# Reading a nanobody interface with macrophage migration inhibitory factor

The target is macrophage migration inhibitory factor from a flowering plant. The site is made mostly of loops, with parts of neighboring helices and strands.

Target sequence: MPVLTLSTNVSLNDLDASSILSQVISTVASIMRTPEPFVMVSLEGSTTTCFGGTEEPAAYGELVSMGALNPELNKKLSAGIACVLETKLLVPKSRFFLKFYNTEGYNCALNGSIMVVESK

Starting nanobody (VHH): QVQLVESGGGMVQPGGSLRLSCAASGFTFSSYQMSWVRRAPGKGPEWVSDIYDPETSIWYADSVKGRFTISRDNAKNTLYLQMNSLKPEDTALYYCARDRYGYPDEYDHWGQGTQVTVSS

Predicted complex (target, then binder):
């Protein structure tokens, strides 16, 4: 179950946030071969963000997954998500930082329980 | 107990077609992403295709796109793989696999496999 958090100094007030979320969800689901209902994306606009000494459009992201992450997949995820942010938010790819967290099911919880799958 | 039983393999000439089936039991079939994975002689496992929702959640390896079609019948607890335009490179033992819940690209149960041989 991938979870992506995104923050940007770009205002979402004049944008279709639902369309942006839908396209990011679809991109992550397609690349990770995970059904869209199992992908969570959180997007926050209008943050105070400085990069390279300027407040020009920029974004930060964190992607958490229980397994599956590797250098090849992370390259595809970075490229796909960056493309959506450039197209929809006009954030240049050079000003989008994405961090990946590959973790264990016991470090994640949903519905009041940890994400441990019984083997047997 | 979870059981996955593949069938429909055989010998076929290049350009031929086969339809594989996988009978599933011992779990709520409709709740799981299901996969086909193949193992060619002397090689490790190679992912072929995944399915969750027949309308929105189907994925193919590049090597089989346009030739293979994955499907499922949740009322009959059965997974299918229609293989058209078969090539010698498709020769392998084909496994039905259940994806591990919450872990993209991991499998927690496998069938015994069905042999597909494509030869002149």

None of these binders has been made or assayed, so every structure and outcome is a prediction. Numbering is sequential along each chain and follows no antibody scheme. Each step makes substitutions in the parent, the best design so far, and is ranked against it.

## Step 1

Q: What do D99V and G102F do in the binder's CDR3 loop?

A: They are expected to help, and the variant becomes the parent. F102 keeps glycine's backbone hydrogen bond to target M1 and adds a ring against target M66 and M115. Flexible, nonpolar methionines suit aromatic rings, so this is a plausible source of the gain, though neither substitution is tried alone. Position 99 has no steady contact before or after, while binder W59 gains a hydrogen bond to the backbone of target A29.

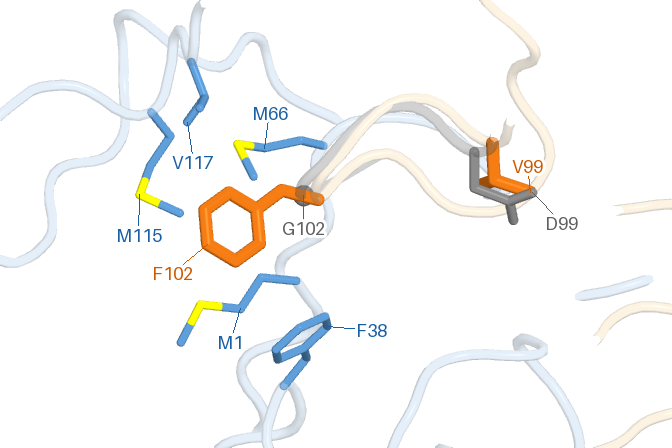
G102F and D99V with target M1, M66 and M115, showing old side chains in gray, new ones in orange and target residues in blue. Only one of the repeated predictions is pictured each time, with dashes for its possible hydrogen bonds; the text goes by what most predictions agree on, which may be fewer bonds.

## Step 2

Q: How do F27W, D50N and D105E fare together?

A: They rank far lower, and the parent stays. In the parent, D50 forms a salt bridge with target R33, D105 rests on target A68, and F27 has no lasting contact. The variant cannot be placed reliably on the target. Asparagine lacks aspartate's charge, which makes loss of the bridge one suspect.

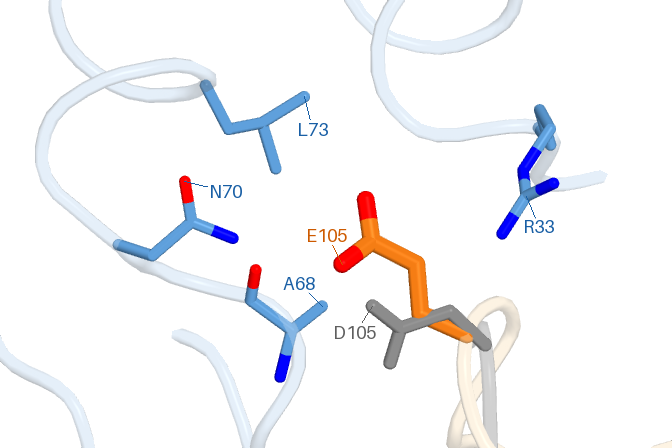
D105E overlaid on the parent's pose, with target R33, A68, N70 and L73.

## Step 3

Q: What happens with two lysines, W59K and Y103K?

A: The pair is expected to hurt badly and is dropped. The parent's W59 covers target S30, R33, T34 and P35, while its Y103 meets target M66 and hydrogen-bonds to the backbone of target G105. No dependable binding arrangement emerges, perhaps because slender, charged lysines cannot replace those broad rings.

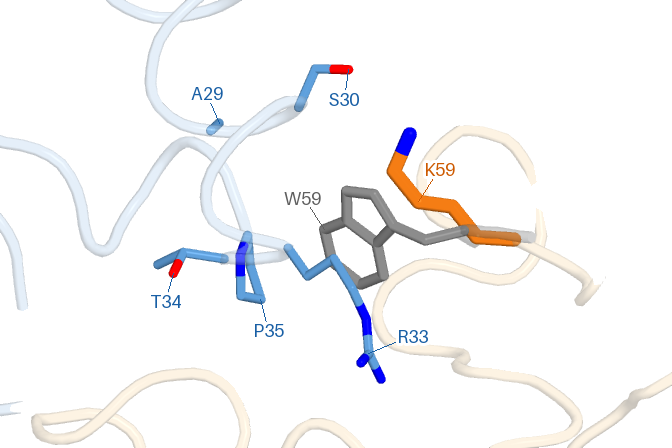
W59K beside target A29, S30, R33, T34 and P35.

## Step 4

Q: Where do T28W, S57W and F102V leave the design?

A: It ranks well below the parent, which is kept. W28 finds no steady partner where threonine grazed target K120, and W57 extends serine's faint touch on target P35 into packing that reaches E36 and P37. V102 holds target M1 but loses M66 and M115, and binder W59 loses its hold on target A29 and S30. These losses may outweigh the added packing.

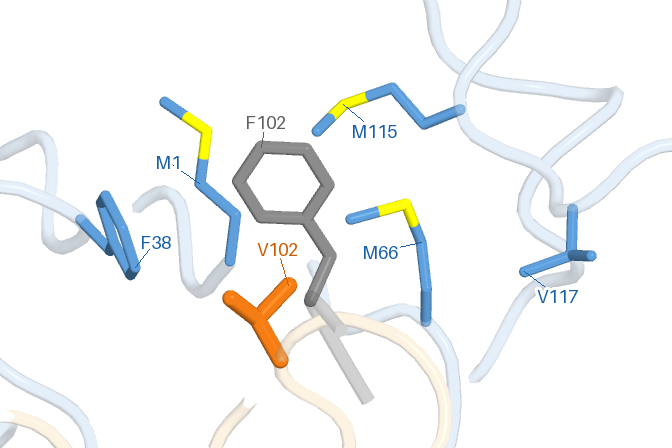
F102V among target M1, F38, M66 and M115.

## Step 5

Q: What about W59V with Y107W?

A: This variant ranks much lower and is set aside, with no trustworthy placement on the target. The parent's Y107 only brushes target R33, whereas its W59 lies across several residues. Valine is smaller and has no ring NH to donate a hydrogen bond, a likely cost, though added bulk at 107 could also matter.

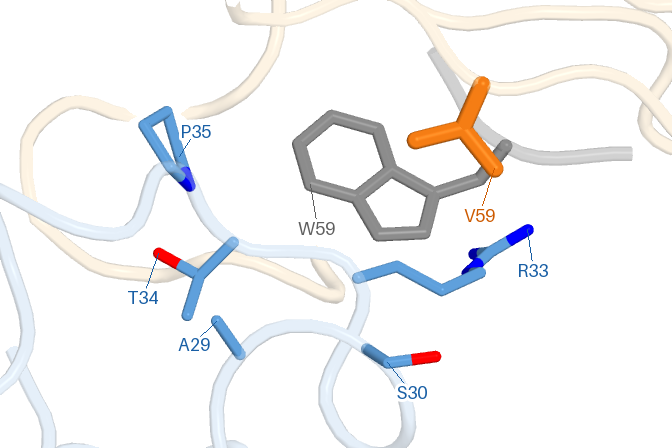
W59V facing target A29, S30, R33 and P35.

## Step 6

Q: How does CDR3 respond to F102E, Y103F and D105Y?

A: The set is expected to hurt, so the parent remains. E102 keeps target M1 and M115 but loses M66. F103 lies against target M66 and V117 but, lacking the hydroxyl, no longer bonds to target G105. Y105 adds target M32, R33 and L73, plus a hydrogen bond to the I31 backbone. A wider footprint at one position evidently does not guarantee a better design.

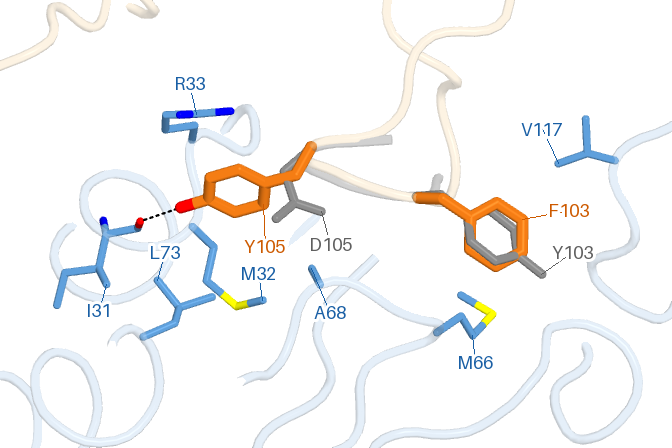
Y103F and D105Y with target I31, M32, R33, M66 and L73.

## Step 7

Q: What follows from D50Q and Y107W?

A: The design ranks far lower, and neither is kept. Its position on the target is uncertain. Glutamine can hydrogen-bond but cannot balance the charge of target R33 as D50 does. Y107W also appears in step 5, so it may share the blame.

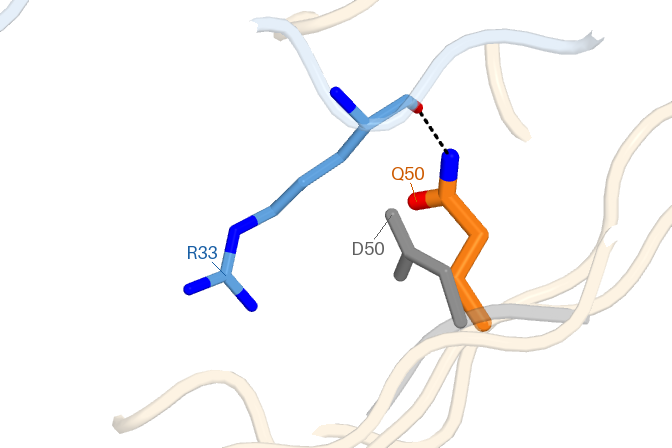
D50Q opposite target R33.

## Step 8

Q: What is the effect of P104L and D105M?

A: They are expected to hurt greatly, leaving the parent in place. Both original residues sit against target A68, and the variant yields no reliable contacts to compare. Proline restricts the backbone, so replacing it here may alter the shape of CDR3.

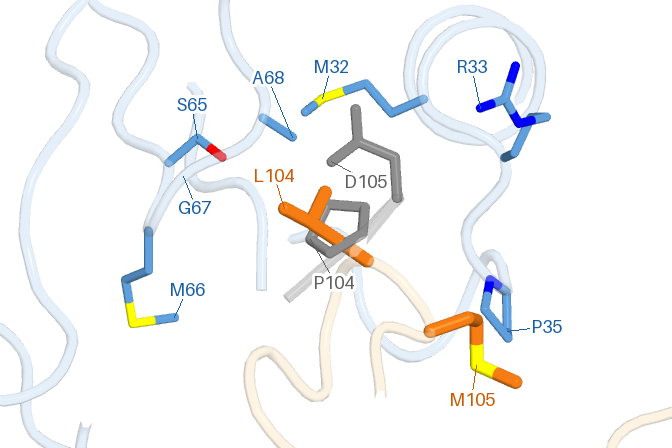
P104L and D105M near target M32, R33, M66 and A68.

## Step 9

Q: How do Y101I, F102W and P104Y compare with the parent?

A: They rank higher, and all three carry forward. W102 keeps phenylalanine's contacts and adds packing on target M1 and F38. Y104 trades target A68 for M32 and L73 and forms a backbone hydrogen bond with M66. I101 gives up only a glancing touch on target V117. Better coverage of nonpolar surface may explain the gain, and proline at 104 is apparently replaceable.

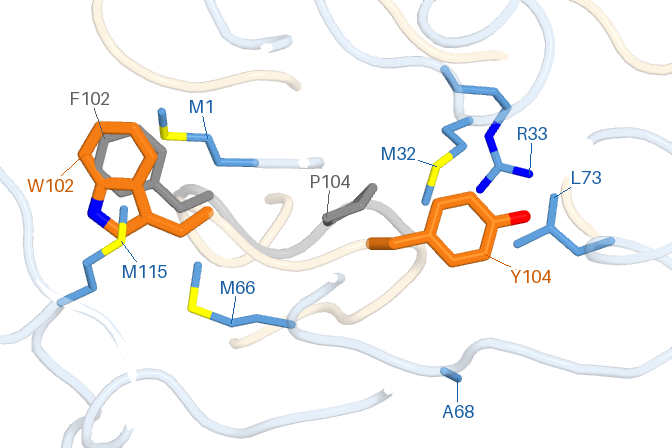
P104Y and F102W with target M1, M32, M66, L73 and M115.

## Step 10

Q: What do Y104L, D105E and E106Q bring?

A: They rank much lower and are discarded. L104 touches target M32, T34 and A68 but loses L73 and the backbone bond to M66. E105 preserves the salt bridge that D105 makes to target R33 in this parent, and position 106 still only skims target G67. Leucine at 104 again accompanies a large drop, but never appears alone.

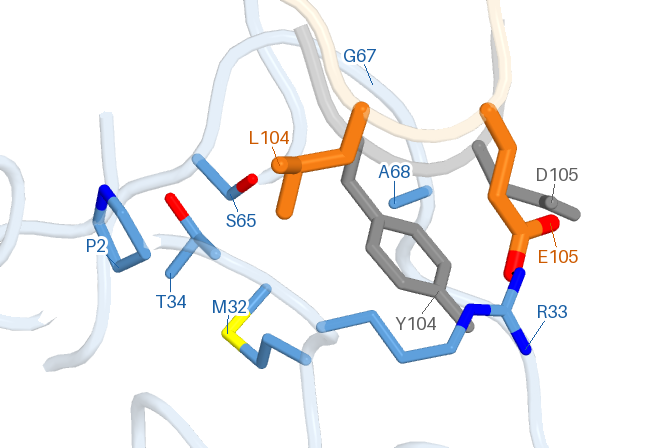
Y104L and D105E beside target M32, R33, T34 and A68.

## Step 11

Q: What comes of W102F with D105G?

A: The variant ranks about level, so the parent stands. F102 retains target M66, M115 and the M1 backbone bond, with less packing overall. Glycine gives up the salt bridge to target R33, while binder Y104 gains a backbone bond to target A68. Either the losses are cheap or the new bond offsets them.

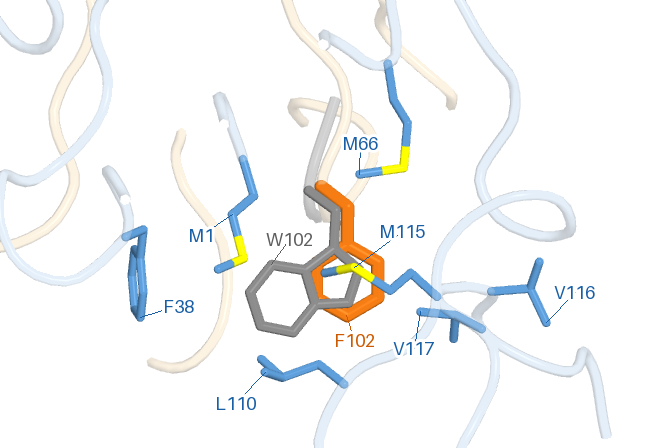
W102F among target M1, F38, M66 and M115.

## Step 12

Q: How does CDR2 take D50Y and S57D?

A: These are expected to hurt severely and are not adopted. No convincing complex is predicted. Tyrosine puts a bulky neutral ring where D50 pairs with target R33, and an acid at 57, where serine lightly meets target P35, does not appear to compensate.

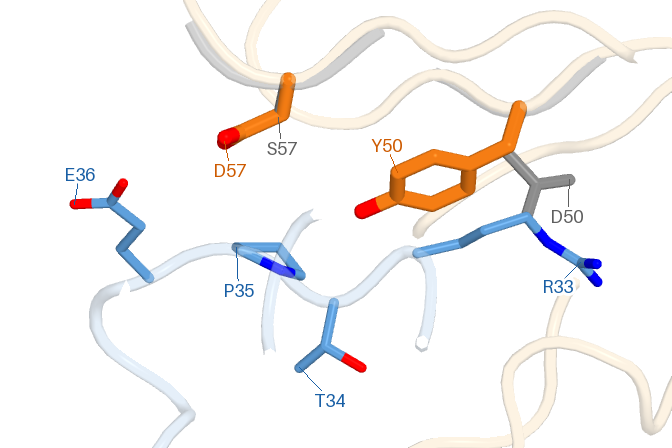
D50Y and S57D overlaid on the parent's pose, with target R33, T34, P35 and E36.

## Step 13

Q: Where do Y104P and D105S rank?

A: Higher, and this variant becomes the parent. P104 gives up target L73 and the M66 backbone bond, settling against P2, M32 and A68. S105 replaces the salt bridge to target R33 with a hydrogen bond, and binder Y107 adds another to that arginine. With D50 supplying the charge, neutral partners may suffice. Proline leaves in one improvement and returns in another, which suggests its value depends on its neighbors.

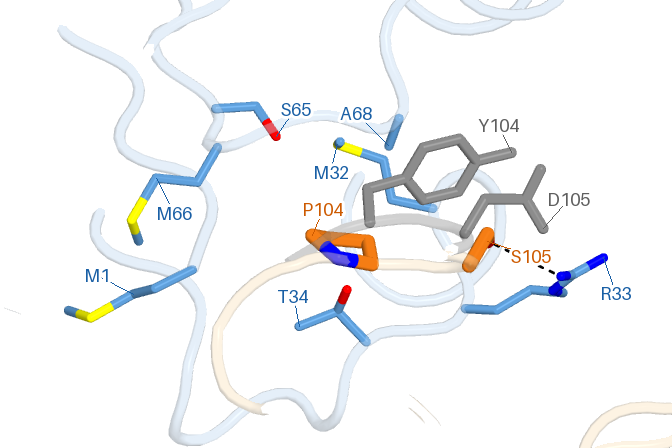
Y104P and D105S with target M32, R33, M66 and A68.

## Step 14

Q: What should we expect from Q33K, D50W and I101L?

A: They rank far lower, and the parent is unchanged. In the parent, Q33 in CDR1 bonds to the backbone of target R33, D50 pairs with its charge, and I101 touches target V117. The variant has no reliable placement. Removing an acid and adding lysine near an arginine plausibly turns attraction into repulsion.

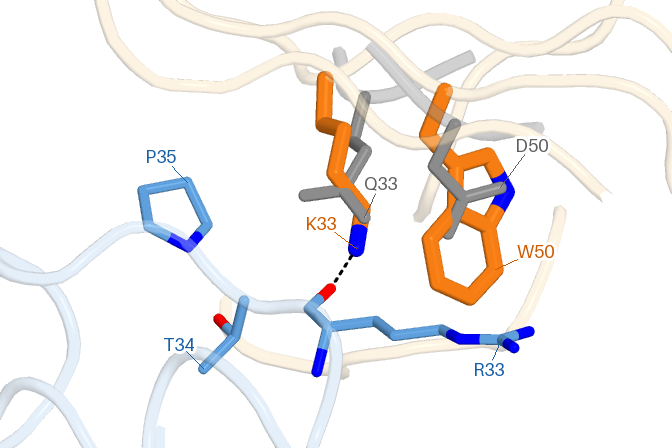
Q33K and D50W beside target R33, T34 and P35.

## Step 15

Q: What do the smaller side chains of Y52L and S57G do?

A: They are expected to hurt considerably and are left behind. Y52 spans target P35 and F38, whereas leucine reaches only P35. G57 loses serine's contact with that proline. Binder P104 picks up target T34, but this seemingly cannot offset the thinner CDR2 packing.

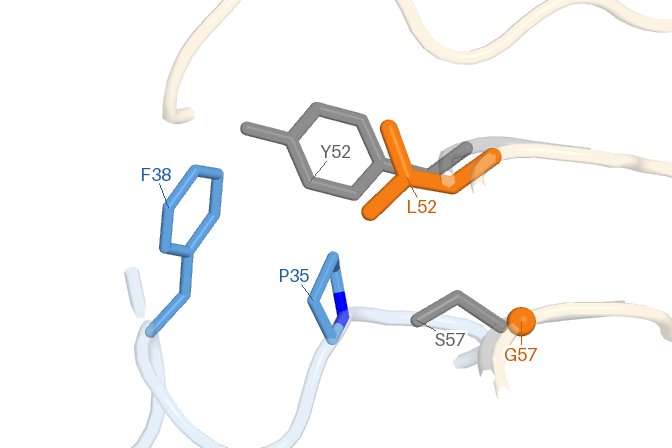
Y52L and S57G next to target P35 and F38.

## Step 16

Q: How do Y52F, Y103D and S105D perform?

A: They rank well below the parent, which stays. F52 keeps target P35 and F38, and D105 restores a salt bridge seen in earlier parents. D103 touches only target G67, losing M66 and the hydrogen bonds to target E104 and G105. That makes Y103D the leading suspect, although binder S57, I101 and P104 also lose contacts.

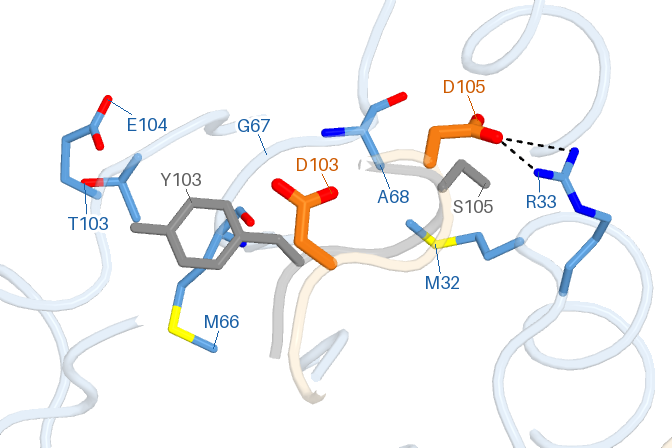
Y103D and S105D with target R33, M66, G67 and E104.

## Step 17

Q: What results from S57M and W59D?

A: The pair is expected to hurt heavily and is rejected. M57 reaches beyond target P35 to E36 and P37, but D59 merely grazes target S30, forfeiting tryptophan's packing and hydrogen bond. Binder Y103 also loses its bond to target E104. As in step 4, extra reach from 57 does not seem to cover losses elsewhere.

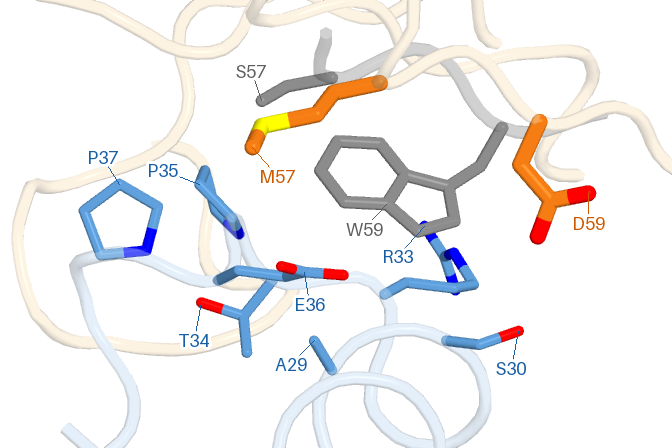
W59D and S57M along target A29, S30, R33, P35 and P37.

## Step 18

Q: How do Y52T and P104A affect the design?

A: It ranks much lower, and the parent is retained. The variant cannot be positioned with confidence. Both substitutions remove rings, one from target P35 and F38 and the other from target P2, M32 and A68, so lost packing is a reasonable guess.

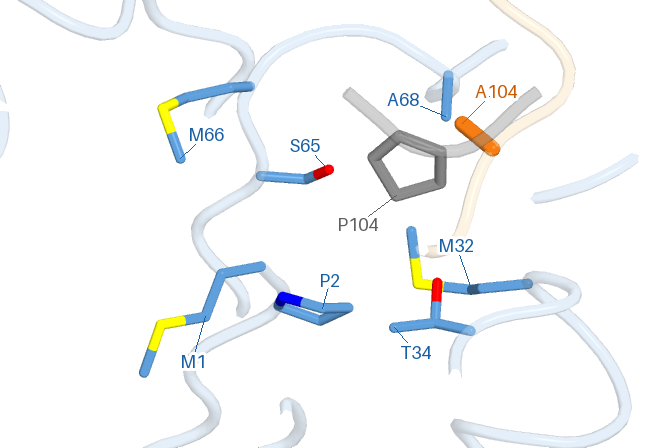
P104A overlaid on the parent's pose, with target P2, M32 and A68.

## What this target wants

The best design comes from step 13. It carries D99V, Y101I, G102W and D105S relative to the start, ranks far higher, and has a confidently predicted interface.

Final sequence: QVQLVESGGGMVQPGGSLRLSCAASGFTFSSYQMSWVRRAPGKGPEWVSDIYDPETSIWYADSVKGRFTISRDNAKNTLYLQMNSLKPEDTALYYCARVRIWYPSEYDHWGQGTQVTVSS

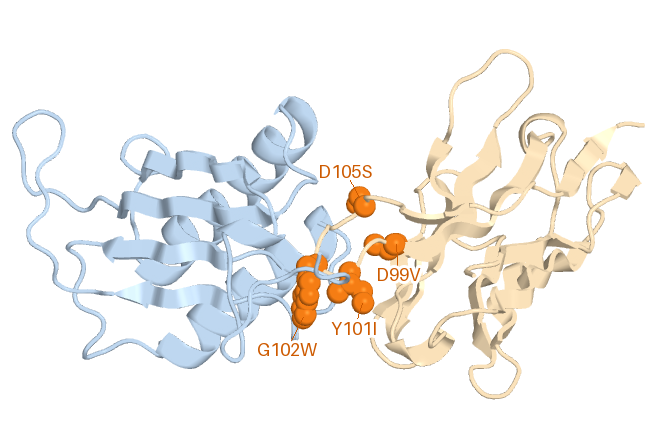
The final complex, with the target pale blue, the binder pale orange and side chains that differ from the start as orange spheres.

The predictions favor a binder that surrounds target R33: aspartate at 50 for its charge, Q33 for its backbone, framework W47 for packing, and hydroxyls on S105 and Y107 for hydrogen bonds. They also favor aromatic cover from CDR2, with W59 over target S30 and R33 through P35, and Y52 over target P35 and F38.

In CDR3, they favor tryptophan or phenylalanine at 102 against target M66 and M115, with the backbone bonded to M1. Tyrosine at 103 combines packing with hydrogen bonds to target E104 and G105. Position 104 suits proline or, with different neighbors, tyrosine.

Because substitutions always come in groups, individual blame is an inference. Still, the predictions argue against removing the charge at 50, putting nonaromatic residues at 52, 59, 102 or 103, using leucine or alanine at 104 or tryptophan at 107, and trading central contacts for extra reach at 57.